Design review of an antibody Fv against a Streptomyces DUF6415 protein

The target is a DUF6415 family natural product biosynthesis protein from Streptomyces, and the sequence used may be a single domain of it.

Target sequence: MEQETGTGSVDSLLGEAFDAGRQHVPHERFVDLDKLLREEIDRLVPMVEQLAGSSSIKYRSREWYACDNALLSADYAKSFRLPDFGPTACALQVAELARRIRELQKVLREVGGVQP

The starting Fv, heavy and light chains: VH: QVQLVESGGGVVQPGRSLRLSCAASGFTFRLALMHWVRQAPGKGLEWVALINRTGSITYYSDSVKGRFTISRDNSKNTLYLQLKSLRPDDTAVYYCVGQEVPDYAAKLEHWGQGTLVTVSS VL: DIQMTQSPSSLSASIGDRVTITCRASRHIDNKLNWYQHKPGRAPKLLIYEASTLYAGVPSRFSGSGSGTDFTFTISSLQPEDFATYYCQQVYEPNGAFGGGTKVDIK

The two are predicted to dock like this:
Amino acid sequence: MEQETGTGSVDSLLGEAFDAGRQHVPHERFVDLDKLLREEIDRLVPMVEQLAGSSSIKYRSREWYACDNALLSADYAKSFRLPDFGPTACALQVAELARRIRELQKVLREVGGVQP
Amino acid sequence: QVQLVESGGGVVQPGRSLRLSCAASGFTFRLALMHWVRQAPGKGLEWVALINRTGSITYYSDSVKGRFTISRDNSKNTLYLQLKSLRPDDTAVYYCVGQEVPDYAAKLEHWGQGTLVTVSS
Amino acid sequence: DIQMTQSPSSLSASIGDRVTITCRASRHIDNKLNWYQHKPGRAPKLLIYEASTLYAGVPSRFSGSGSGTDFTFTISSLQPEDFATYYCQQVYEPNGAFGGGTKVDIK
């Protein structure tokens, strides 16, 4: 299985997503960004689920709720489809997905870096 | 204004299965942790199961683990409990319980009226 | 699993009496304890959370105290509507164990 989401690779994806509102981005590229961002969320979500369910995270702790909040926010963001038209609306959607990735990464780094 | 309405209870033979449902209204269901709590006749309250807001994290009491499955459908504002391999000591009133989040306190604040499950031959 | 020992299992009291119920956890649970009122045929009601915080709309005659393993619930002046069964619940672990309940009956 090929690794497509190294830290540098994901950082480049997020950078492009955040800049999309300030660029002339063809709709086909928004479709590609949307897909890649959703794939990265789908990669990170199980890792946060595993962290929240681990014995090192106390139920109802600040850390447990940080995991639960990040999962909820990612789920909600994924419930919206990429718009069929409108580069501004598309840019808002891909930026939202990128923010969810940043939040999931933050939880894994800050909560997952603390071991019993 | 908050309502939790359980359904699906009834009389069943040991070894059979039953599915309980809980229809929620009057609060934002997708933002709540959800629980099932039961009370056997003449007994106290017993916590059964918990599910997080996305449905991806679940916890069960040892008495039901492996036999019961909690699930939710946020698009329908509905909580479920699948009861398999029922035993006479599963006989109880089953309560649907809501814990609204945004704070860290575990306020099990919304309770339904319950649905009765009777397991007898 | 955390065990919750609630006492007494029942008591008889008159209107106006001070009622005290205790709950002991088998392990330290910080302040992660709730108190509920339950009347037959009715849904249970949350009265107190985090050991001592009164839930919204609950009369001030109800109070709770304690932390760690020993907790106390008090009704300062029992009213006719307070005859019910009361439960503690630990909310420290996911398996949310309840105490055995205390039935408060009219004397």

The site combines a helical surface (target E49, A52, W64, Y65, D68, N69, L71, L72, D75 and Y76) with a loop (target K58, Y59 and R60). Residues are numbered sequentially along each chain, without an antibody numbering scheme. All structures, and all judgments of whether a mutation helps, hurts or leaves binding alone, are computed rather than measured. Each design is made from and compared with the reference, the best design up to that point.

1. Heavy N52D, in CDR-H2, is predicted to bind far worse. The asparagine packs on target W64 and hydrogen-bonds to target D68, while the aspartate design yields no reliable model of the complex. The likely reason is that a hydrogen-bond donor gives way to a negative charge facing another carboxylate. The starting design remains the reference.

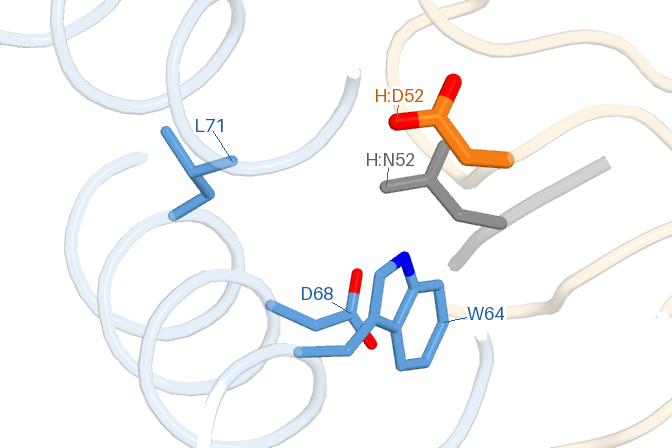
Heavy N52D beside target W64, D68 and L71, with the old side chain in gray, the new one in orange and target residues in blue. Here and below, any dashes link polar atoms that lie close in one sampled model; the description keeps to bonds found in a majority of the models.

2. Heavy R53Q, at the next CDR-H2 position, is strongly disfavored by the calculation. The arginine forms a salt bridge with target D68, hydrogen-bonds to target N69 and packs on target L72. With glutamine, the Fv cannot be placed with confidence. Losing both charge and reach probably weakens the hold on D68, and the arginine stays.

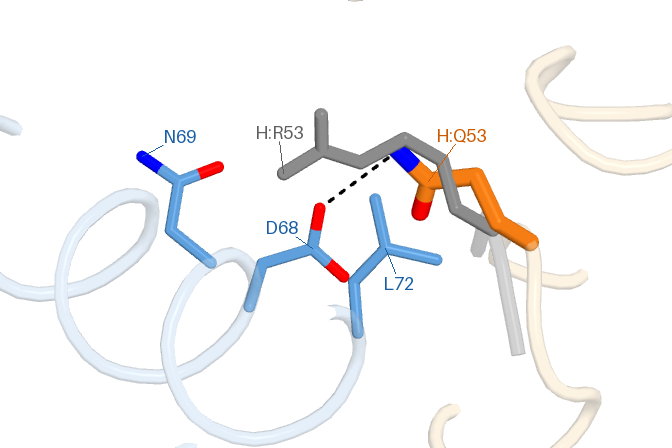
Heavy R53Q with target D68, N69 and L72.

3. Heavy L33Y, in CDR-H1, is predicted to stabilize the complex. Leucine packs only on target W64, whereas tyrosine also lies against target Y65 and D68 and hydrogen-bonds to D68. A ring tipped with a hydroxyl plausibly suits this mixed aromatic and acidic patch, at least in this background. Nearby, heavy I57 gains contact with target W64, while heavy T54 leaves target L71 and heavy A106 leaves target R60. This design becomes the reference.

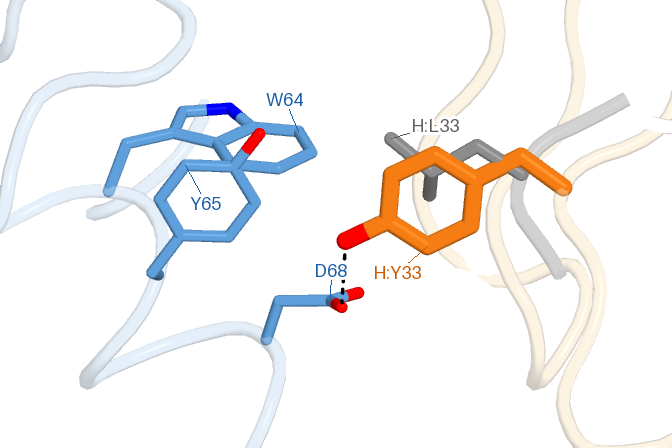
Heavy L33Y with target W64, Y65 and D68.

4. Heavy Y59P, in CDR-H2, is predicted to destabilize the complex severely. The heavy-chain tyrosine packs on the target's own Y59 and hydrogen-bonds to target W64, and no dependable pose emerges without it. Proline offers neither an aromatic ring nor a hydroxyl and may also distort the backbone. The mutation is dropped.

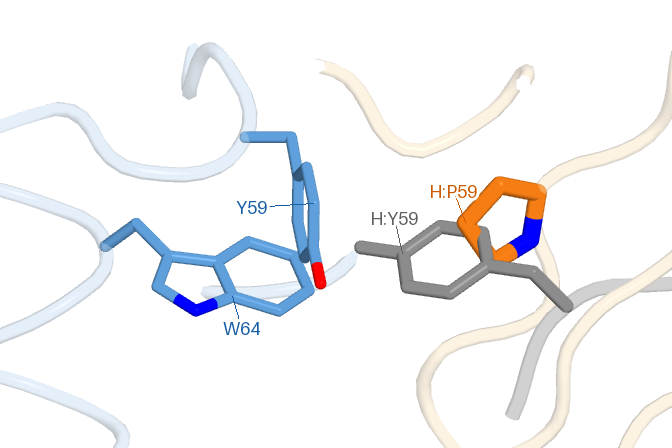
Heavy Y59P with target Y59 and W64.

5. Heavy L50I, also in CDR-H2, is predicted to bind much worse. Leucine rests against target Y59, but isoleucine only grazes it. The two are equal in size and similarly hydrophobic, so shape is the probable cause: isoleucine branches closer to the backbone and seems to fill this space less well. Leucine is kept.

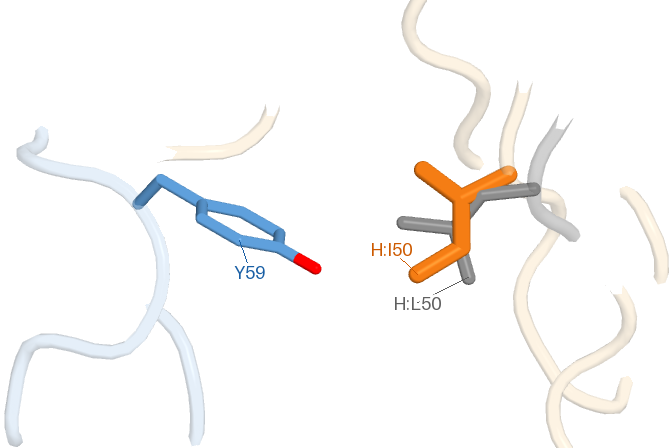
Heavy L50I with target Y59.

6. Heavy A32S, in CDR-H1, leaves predicted binding about the same. Neither side chain makes lasting contact with the target, so the added hydroxyl apparently has nothing there to engage. The reference is unchanged.

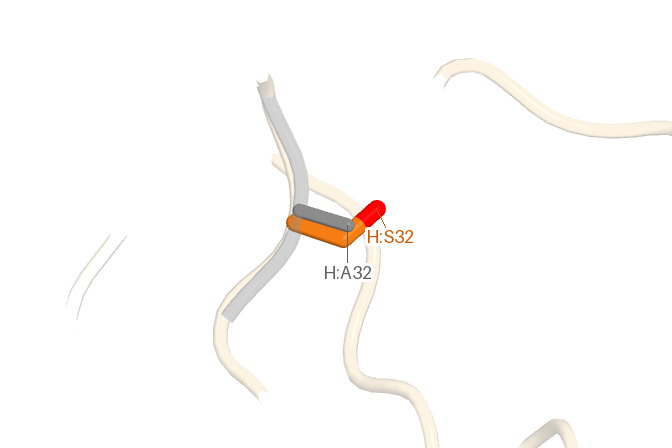
Heavy A32S, with no target residue near enough to be drawn.

7. Heavy Y59L is heavily disfavored by the calculation. As with proline, the model finds no trustworthy pose in place of the one where tyrosine meets target Y59 and W64. Leucine is easy on the backbone, so the two results together suggest that the tyrosine side chain itself is needed, though they do not separate ring from hydroxyl. Tyrosine stays.

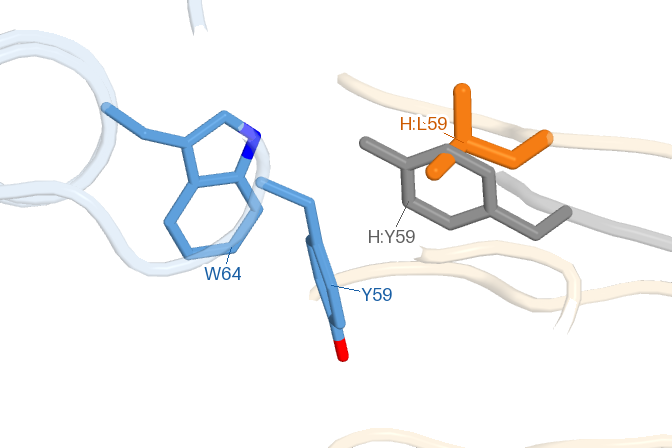
Heavy Y59L with target Y59 and W64.

8. Heavy L31F, in CDR-H1, is predicted to bind worse. Leucine only brushes target L72, while phenylalanine packs against it. The contacts do not explain the loss, and closer hydrophobic packing is evidently no guarantee of a better design. The mutation is not kept.

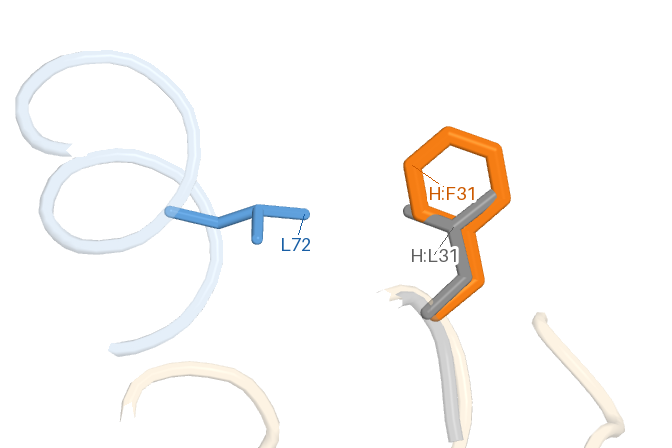
Heavy L31F with target L72.

9. Heavy Q99E, in CDR-H3, is favored by the calculation. Glutamine has no persistent target contact, but the similarly shaped glutamate forms a salt bridge with target R60, the likely source of the gain. Around that arginine, heavy Y33 now packs against it, a backbone hydrogen bond passes from heavy Y104 to heavy D103, and the like charge of light K32 is no longer close. Heavy Y59 also replaces heavy I57 in packing on target W64. The design, carrying heavy L33Y and Q99E, is the new reference.

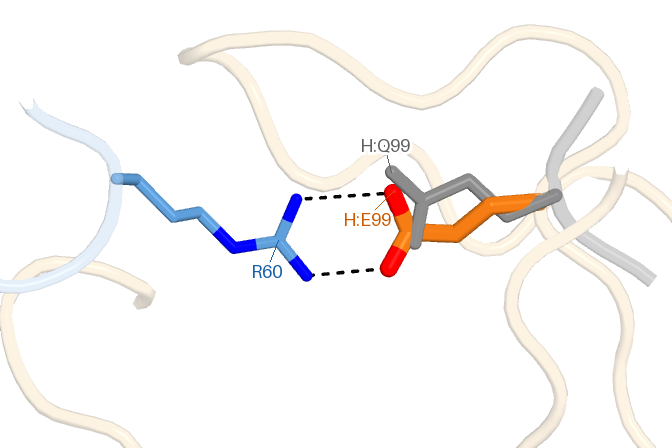
Heavy Q99E with target R60.

10. Heavy P102E, in CDR-H3, is predicted to bind better. Proline makes only glancing contact with target Y65, and glutamate has no stable target contact, so the effect appears indirect. Heavy Y104 gains a backbone hydrogen bond to target Y65 and a hydrogen bond to target N69. Meanwhile, heavy D103 loses its backbone bonds to target R60 and Y65, and heavy A106 loses packing on R60. Removing proline may let the loop settle differently, although the added charge could also matter. The mutation joins the reference.

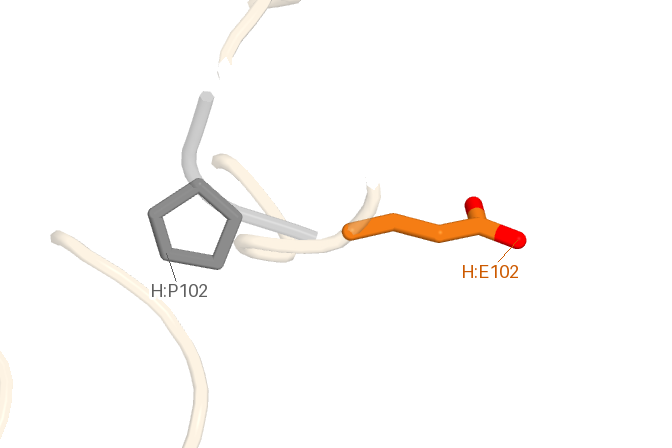
Heavy P102E, with the old binder laid onto the new pose and no target residue close enough to be drawn.

11. Light P94K, in CDR-L3, is neutral in the calculation. Lysine packs on target Y59 as proline does, presumably through its aliphatic stem. Heavy A106 regains target R60, and heavy Y104 loses its backbone bond to target Y65. Proline is retained.

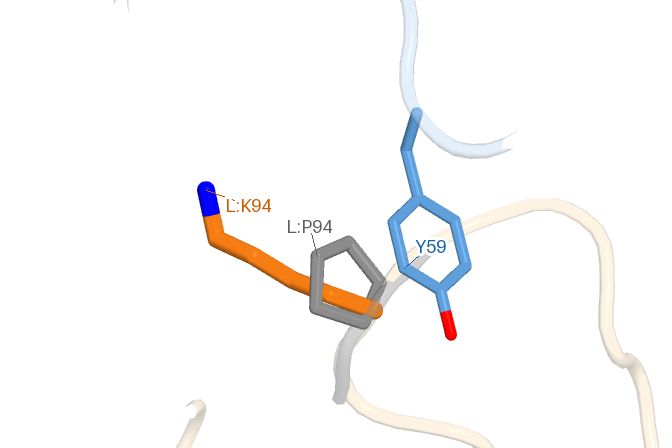
Light P94K with target Y59.

12. Heavy R30E, in CDR-H1, makes little difference to predicted binding. Arginine packs on target Y76, while glutamate gives that up and only skims target L72. Tolerance of a charge reversal suggests that this edge of the interface contributes little. The reference keeps arginine.

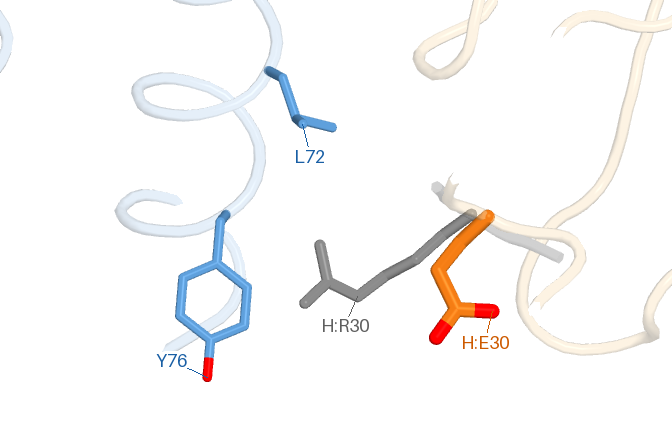
Heavy R30E with target L72 and Y76.

13. Heavy Y33L, which restores the original leucine, is predicted to bind about as well as the reference. Leucine keeps target W64 but loses the tyrosine's packing on target R60, Y65 and D68 and its hydrogen bond to D68. Elsewhere, heavy T54, S56 and V101 gain contacts with target L71, E49 and Y65 respectively, while heavy L31 leaves target L72, heavy I57 leaves target L71 and heavy Y104 loses its backbone bond to target Y65. These shifts may offset one another. The advantage of tyrosine in design 3 thus seems to depend on background, fading once both CDR-H3 glutamates are present. Tyrosine remains in the reference.

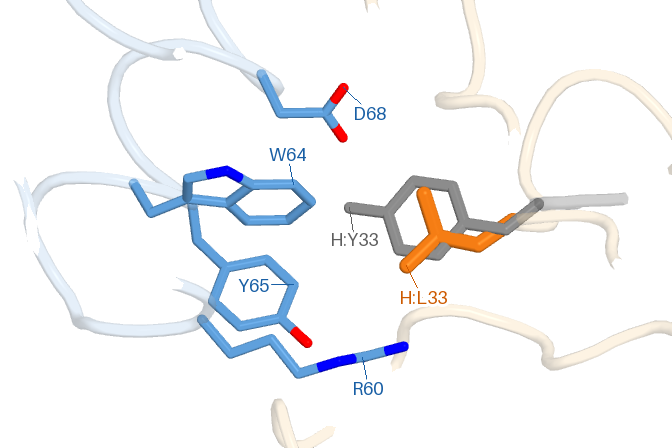
Heavy Y33L with target R60, W64, Y65 and D68.

14. Heavy I57L, in CDR-H2, is predicted to leave the stability of the complex essentially unchanged. Isoleucine packs on target L71, and leucine extends this to target E49, A52 and W64. The broader contact brings no evident benefit, and the swap matters far less here than at heavy position 50. Isoleucine stays.

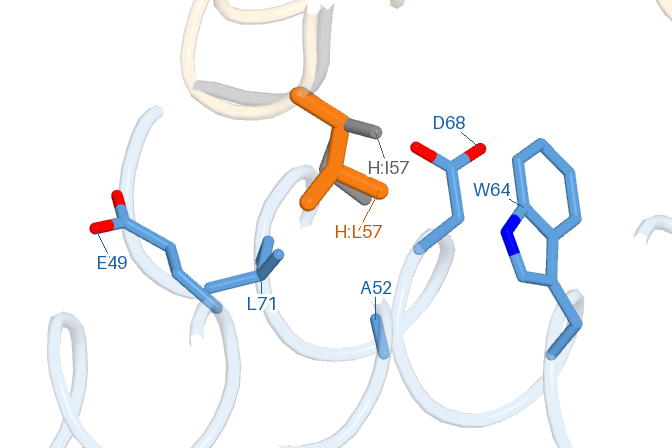
Heavy I57L with target E49, A52, W64, D68 and L71.

15. Heavy R53Q, now on the current reference, is predicted to destabilize the complex. Glutamine still packs on target L72 but loses the salt bridge to target D68 and the hydrogen bond to target N69. Heavy I57 picks up target W64 and heavy A106 picks up target R60, while heavy Y104 loses its backbone bond to target Y65. The penalty is milder than in design 2, perhaps because the accumulated mutations help hold the pose. Arginine is kept.

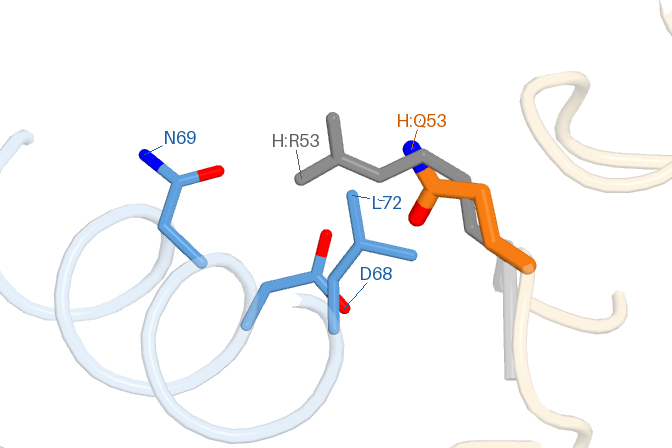
Heavy R53Q on the later reference, with target D68, N69 and L72.

The best overall is design 10, which carries heavy L33Y, Q99E and P102E. It is predicted to bind far better than the start, and its interface is modelled with confidence.

Final sequences: VH: QVQLVESGGGVVQPGRSLRLSCAASGFTFRLAYMHWVRQAPGKGLEWVALINRTGSITYYSDSVKGRFTISRDNSKNTLYLQLKSLRPDDTAVYYCVGEEVEDYAAKLEHWGQGTLVTVSS VL: DIQMTQSPSSLSASIGDRVTITCRASRHIDNKLNWYQHKPGRAPKLLIYEASTLYAGVPSRFSGSGSGTDFTFTISSLQPEDFATYYCQQVYEPNGAFGGGTKVDIK

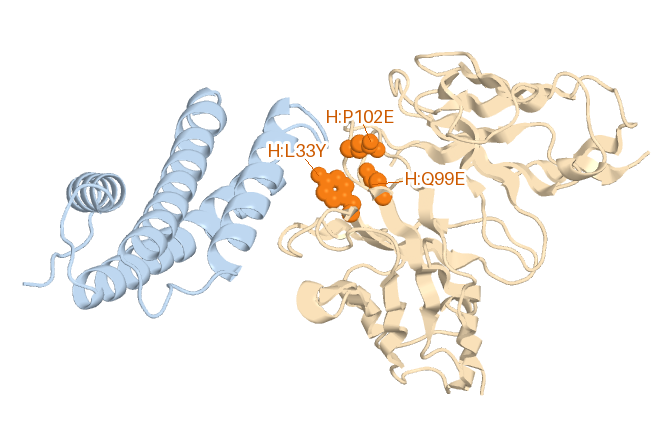
The whole final complex, with the target in pale blue, the binder in pale orange and side chains that differ from the start as orange spheres.

For this target, the predictions favor a hydrogen-bond donor and a positive charge facing target D68, supplied by heavy N52 and R53, and an acid at heavy 99 to pair with target R60. Around target Y59 and W64 they favor leucine at heavy 50 and tyrosine at heavy 59. Glutamate is preferred to proline at heavy 102, apparently through its effect on CDR-H3, while tyrosine at heavy 33 helps in the starting background but is interchangeable with leucine in the final one. Light D30 and Y92 engage target K58 in the final model, but their importance is untested.

Heavy 30, 32 and 57 and light 94 tolerate the substitutions tried. The calculation argues against an acid at heavy 52, loss of the charge at heavy 53, isoleucine at heavy 50, a non-aromatic residue at heavy 59 and phenylalanine at heavy 31.